Shaping a nanobody against a bacterial transcriptional regulator

The target is a transcriptional regulator from Oxalobacteraceae, or possibly one domain of it. The site is a mostly helical patch with oily leucines, charged side chains and small loop residues.

Target sequence: MYSYKFDFKLPRMETSIEKACRLLGGQTELADKVGVTPQAVQQWVARKSAPAERCLAIEDATGGAVSRFDLRPDIYGQPA

Starting nanobody: EVQLVESGGGLVQAGGSLRLSCVASGIDISDTDLAWYRQPPGNERDWVATIHGDVTIYADSVKGRFTVSRDNAKNTLYLQMNSLEPEDTATYYCWDLDNDIWGQGTLVTVSS

Numbering is sequential along each chain, with no antibody scheme. Every structure and outcome here is a model's prediction, untested by experiment.

At the start, the binder's CDR2 covers target L23, L24, T62, G63 and A65, while framework W47 rests on L24, G25, E29 and K33. Binder D33 and D98 form salt bridges with target R22, and binder D60 with target K33.

What does A59->E + D98->M do to this starting design? The mutant is far less likely to bind, by the model, and has no reliable pose. In CDR3, methionine cannot keep D98's salt bridge to target R22. In CDR2, A59 only grazed target E29, which a glutamate might repel. Either swap could be responsible.

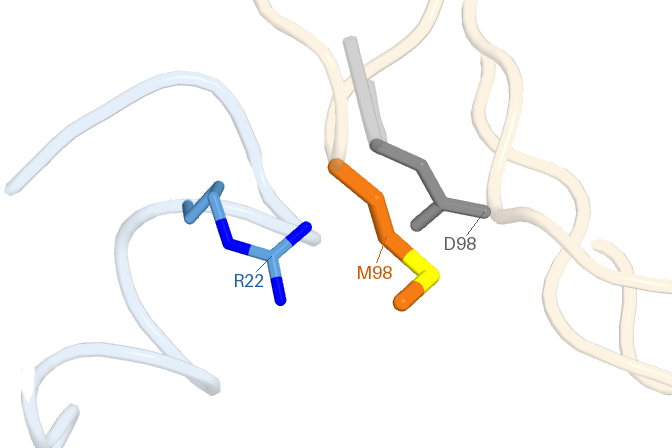
D98->M beside target R22, with the old side chain gray, the new one orange and target residues blue. Here and below, any dashes link polar atoms that lie close in one sampled model; the text counts only contacts that most of the models share.

How about D33->F, in CDR1? It underperforms badly in silico, with no convincing placement. The aspartate paired with target R22 and touched L23. Phenylalanine might suit a leucine, but it adds bulk and cannot balance the arginine's charge.

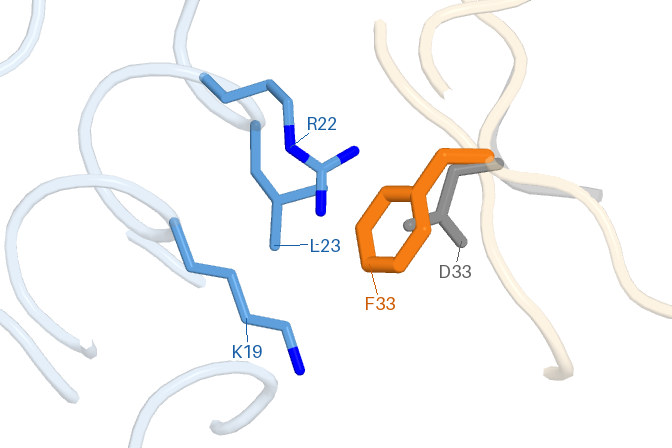
D33->F on the earlier pose, with target K19, R22 and L23.

Does D100->E, in CDR3, make a difference? It is expected to give a stronger binder, and becomes the best design so far. Neither acid holds a steady target contact. Elsewhere, binder L97 gains contact with target L23, while D98 loses its salt bridge to R22. The loop may settle differently, though the contacts give no direct explanation.

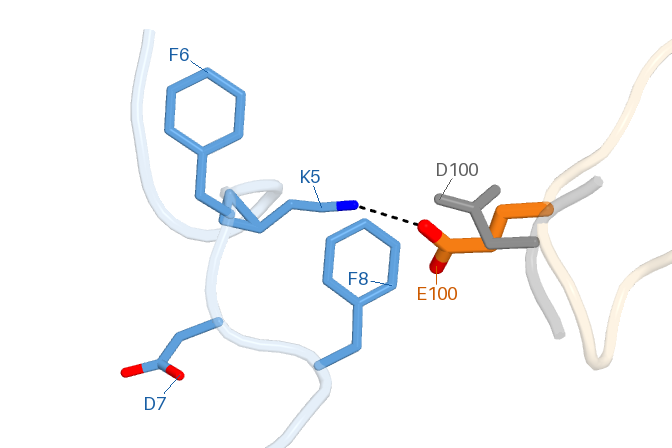
D100->E with target K5, F6, D7 and F8.

What happens with D33->Y? Binding becomes far less likely, by the model, which cannot place the mutant confidently. Tyrosine's hydroxyl can hydrogen-bond, but carries no charge to replace the salt bridge with target R22. Its ring may also crowd the site.

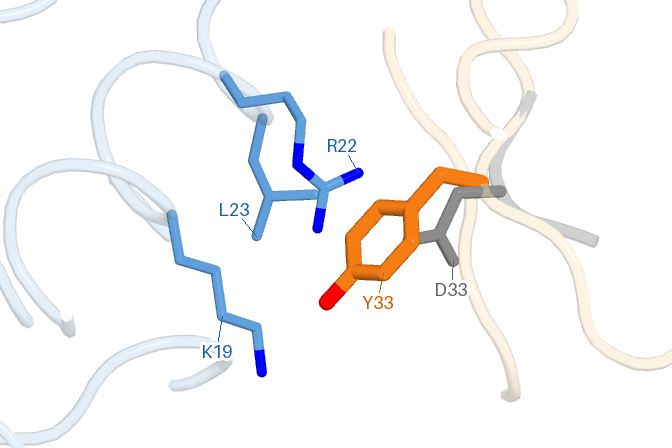
D33->Y on the earlier pose, with target K19, R22 and L23.

Where does T32->E + I57->L lead? This mutant outperforms the best design so far in silico, and both swaps carry forward. CDR1 position 32 has no steady contact before or after. In CDR2, isoleucine touched target L24 and T62, and leucine adds L23. Branching farther from the backbone may improve the fit, though this pair alone cannot assign credit.

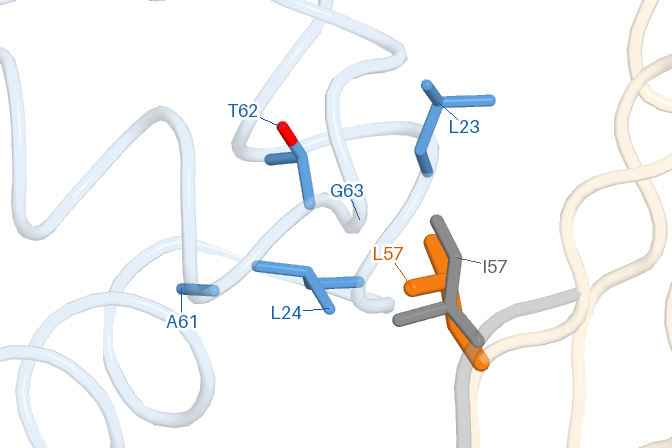
I57->L with target L23, L24, A61, T62 and G63.

And T50->K + L97->F? We expect a much weaker binder, as no dependable pose emerges. T50, in CDR2, lay against target L23 and hydrogen-bonded to its backbone, while L97 leaned on R22 and L23. A long, charged lysine seems ill suited to that spot, but the new ring could also interfere.

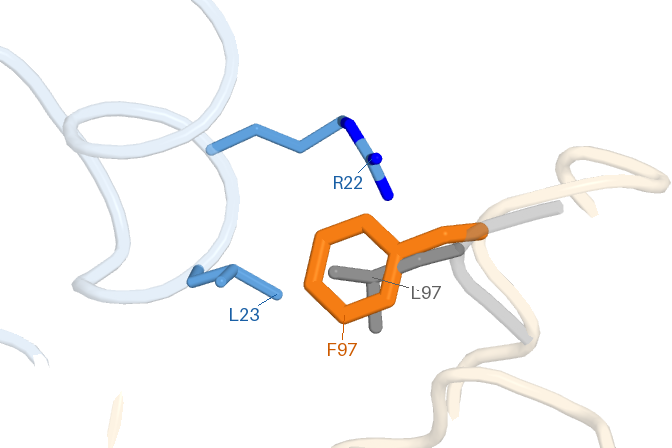
L97->F on the earlier pose, with target R22 and L23.

How does D33->N + L57->V fare? It heavily underperforms in silico and leaves the pose uncertain. Asparagine keeps roughly the aspartate's shape without the charge that paired with target R22. Valine is shorter than the leucine that spanned L23, L24 and T62. Both losses are plausible causes.

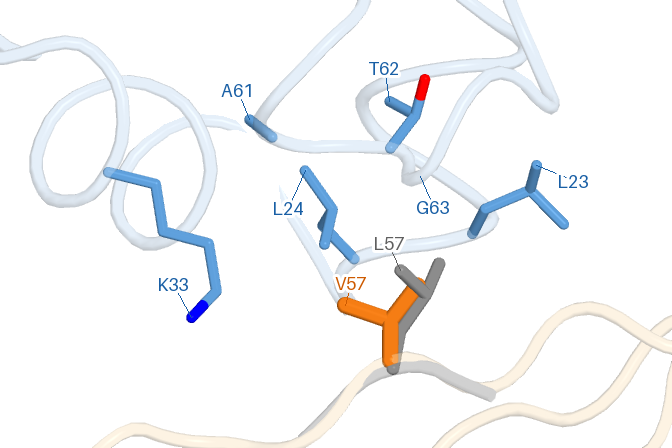
L57->V on the earlier pose, with target L23, L24, T62 and their neighbors.

What if we make L57->I alone? The mutant is expected to be a weaker binder, so leucine stays. Isoleucine retains target L24 and T62 but lets go of L23. These side chains are isomers, so this isolated swap suggests that shape matters here, beyond being oily.

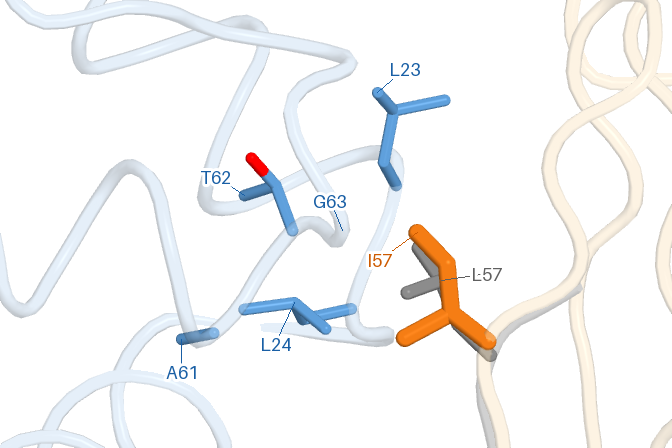
L57->I with target L23, L24, A61, T62 and G63.

What comes of H52->L + E100->L? The model finds binding much less likely and offers no trustworthy pose. H52, in CDR2, sat against target L23 and A65, where a flat ring may fit better than leucine. E100 had no steady contact, but removing its charge could affect CDR3. We cannot separate the two.

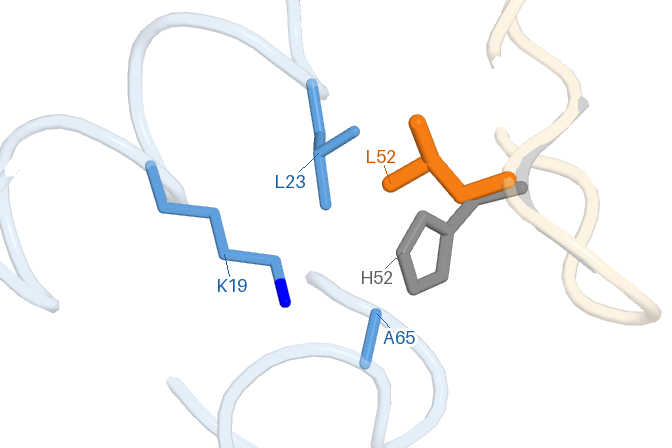
H52->L on the earlier pose, with target K19, L23 and A65.

What should we expect from I29->V + V55->I? A stronger binder is predicted, and it takes over as the best design so far. The binder's position 29, in CDR1, makes no steady contact either way. In CDR2, V55 touched target G63, and isoleucine reaches A65 too. An extra carbon against these small loop residues plausibly helps, although the swaps come together.

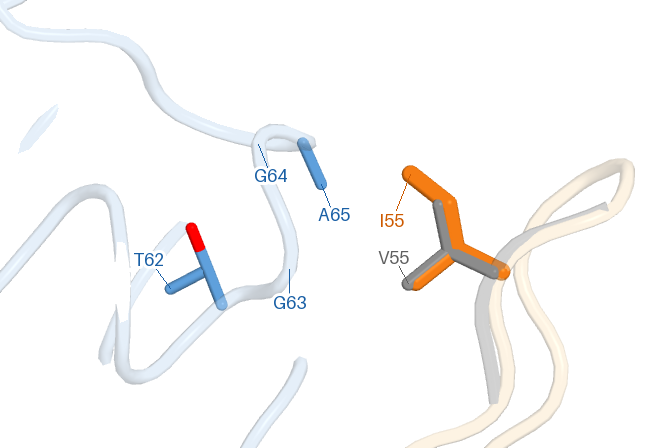
V55->I with target T62, G63, G64 and A65.

Now consider L57->F + Y58->H, both in CDR2: what follows? In silico, the mutant underperforms by a wide margin. Phenylalanine keeps leucine's three partners, but histidine only brushes target K33, where Y58 made a backbone hydrogen bond. Binder W47 also loses K33, and L97 loses L23. One or both swaps may shift the whole interface.

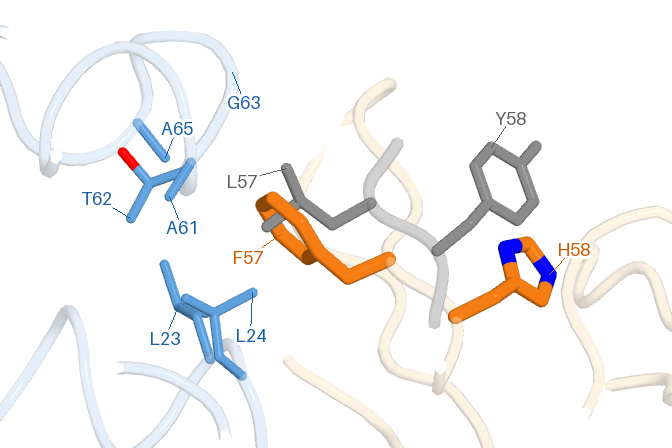
L57->F + Y58->H with target L23, L24, T62 and their neighbors.

What does L97->F do by itself? It makes binding less likely, by the model. The ring keeps target R22 but loses L23, suggesting that leucine fits better across the two. A pose survives here, which hints that T50->K contributed to the earlier collapse, although the background has since changed.

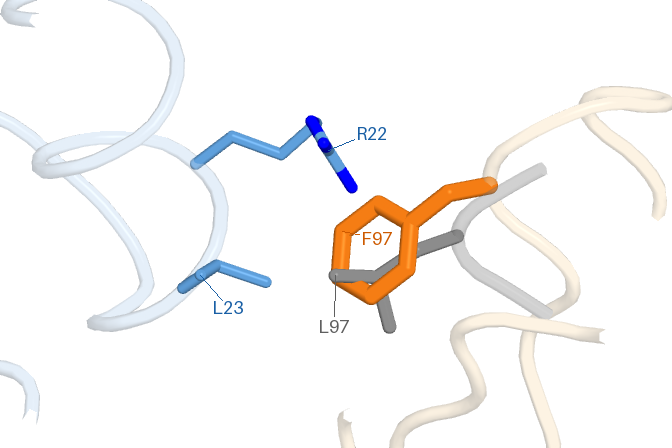
L97->F with target R22 and L23.

How does the design respond to I55->W? It is expected to be a far weaker binder, and no clear pose is found. Isoleucine lay against target G63 and A65. Such small residues let a partner approach the backbone closely, probably too closely to accommodate tryptophan's double ring.

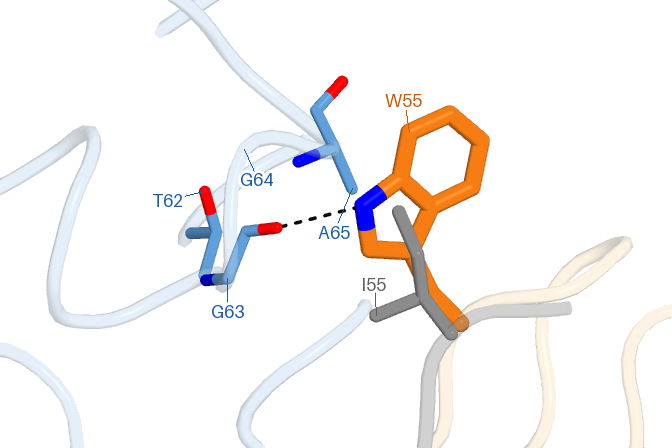
I55->W with target T62, G63, G64 and A65.

What about T50->P + Y58->P? This pair underperforms severely in silico, without a credible pose. T50 hydrogen-bonded to the backbone of target L23, and Y58 made a backbone hydrogen bond with K33. Proline lacks both a hydroxyl and an amide hydrogen, and its rigid ring may distort the strands supporting CDR2.

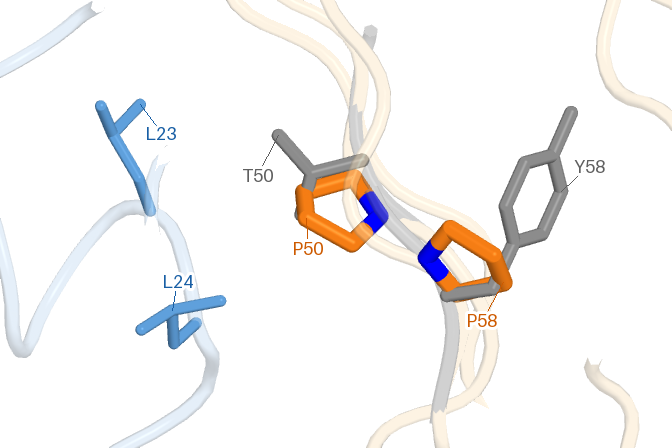
T50->P + Y58->P on the earlier pose, with target L23 and L24.

What is the effect of L97->Y? We get a weaker predicted binder. Tyrosine rests on target R22 and adds a hydrogen bond to its backbone, yet loses L23 just as phenylalanine did. The new bond apparently does not repay the lost hydrophobic contact.

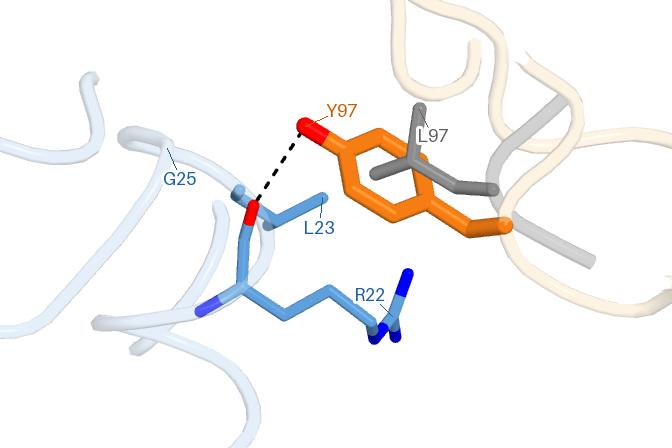
L97->Y with target R22, L23 and G25.

How does H52->Y + D98->Y turn out? By the model, it is much less likely to bind. Y52 keeps target L23 and A65, and now touches and hydrogen-bonds to K19. Position 98 moves from grazing R22 to grazing K9 and R12, and binder E100 gains a salt bridge with R12. The interface looks richer, so the contacts do not explain the drop.

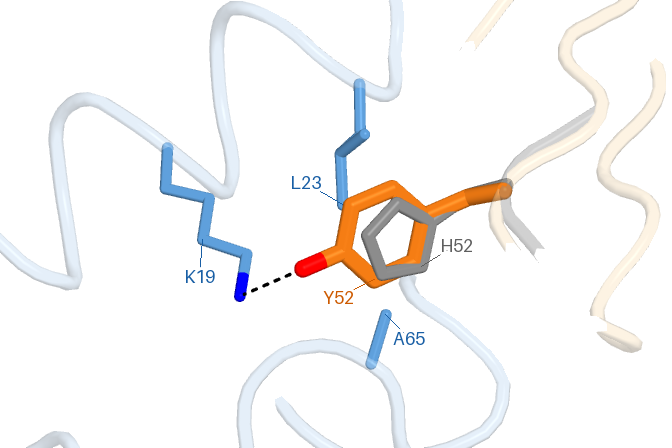
H52->Y with target K19, L23 and A65.

And what of I55->F + L57->R? A much weaker binder is expected, with no firm placement on the target. Phenylalanine may crowd target G63 and A65, as tryptophan seemed to. Arginine brings a charge to where leucine covered L23, L24 and T62. Either could be enough.

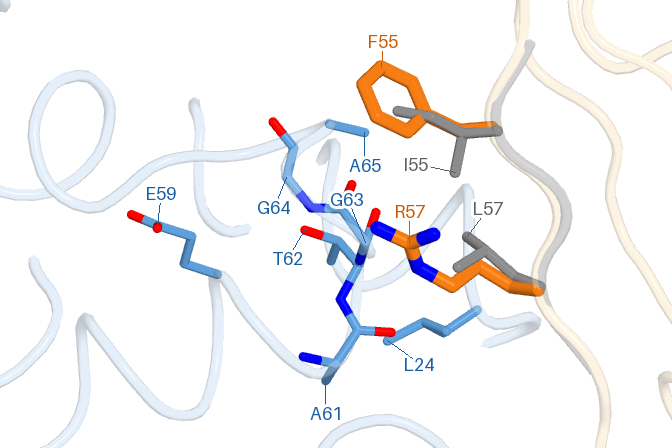
I55->F + L57->R on the earlier pose, with target L24, E59 and A61 through A65.

The best design overall carries I29->V + T32->E + V55->I + I57->L + D100->E. It far outperforms the start in silico, though its predicted interface is only moderately confident.

Final nanobody: EVQLVESGGGLVQAGGSLRLSCVASGIDVSDEDLAWYRQPPGNERDWVATIHGDITLYADSVKGRFTVSRDNAKNTLYLQMNSLEPEDTATYYCWDLDNEIWGQGTLVTVSS

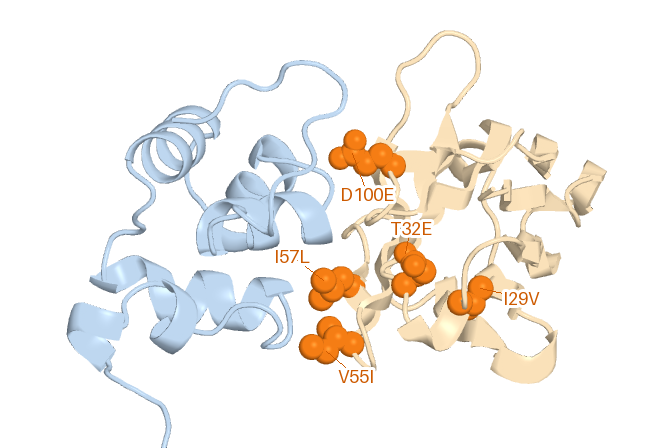
The final complex, with the target pale blue, the binder pale orange and the changed side chains as orange spheres.

So what does this target want? The predictions favor close cover of its L23 by binder T50, H52, L57 and L97, with threonine also hydrogen-bonding to the backbone. They prefer leucine at 57 and 97, and a medium aliphatic side chain such as isoleucine at 55, against target G63 and A65. Binder D33 supplies the negative charge for R22, and every mutant lacking it fares far worse.

Around target K33, the modelled interface relies on W47's broad ring, Y58's backbone hydrogen bond and D60's salt bridge, although W47 and D60 are never varied. Binder K63 also lies near K33, a possible source of repulsion that remains unexplored.

The predictions argue against aromatic rings at binder positions 33, 55 and 97 and, less certainly because those swaps come in pairs, against prolines or added positive charges in CDR2. They favor a snug fit on the leucine patch over extra bulk or extra hydrogen bonds.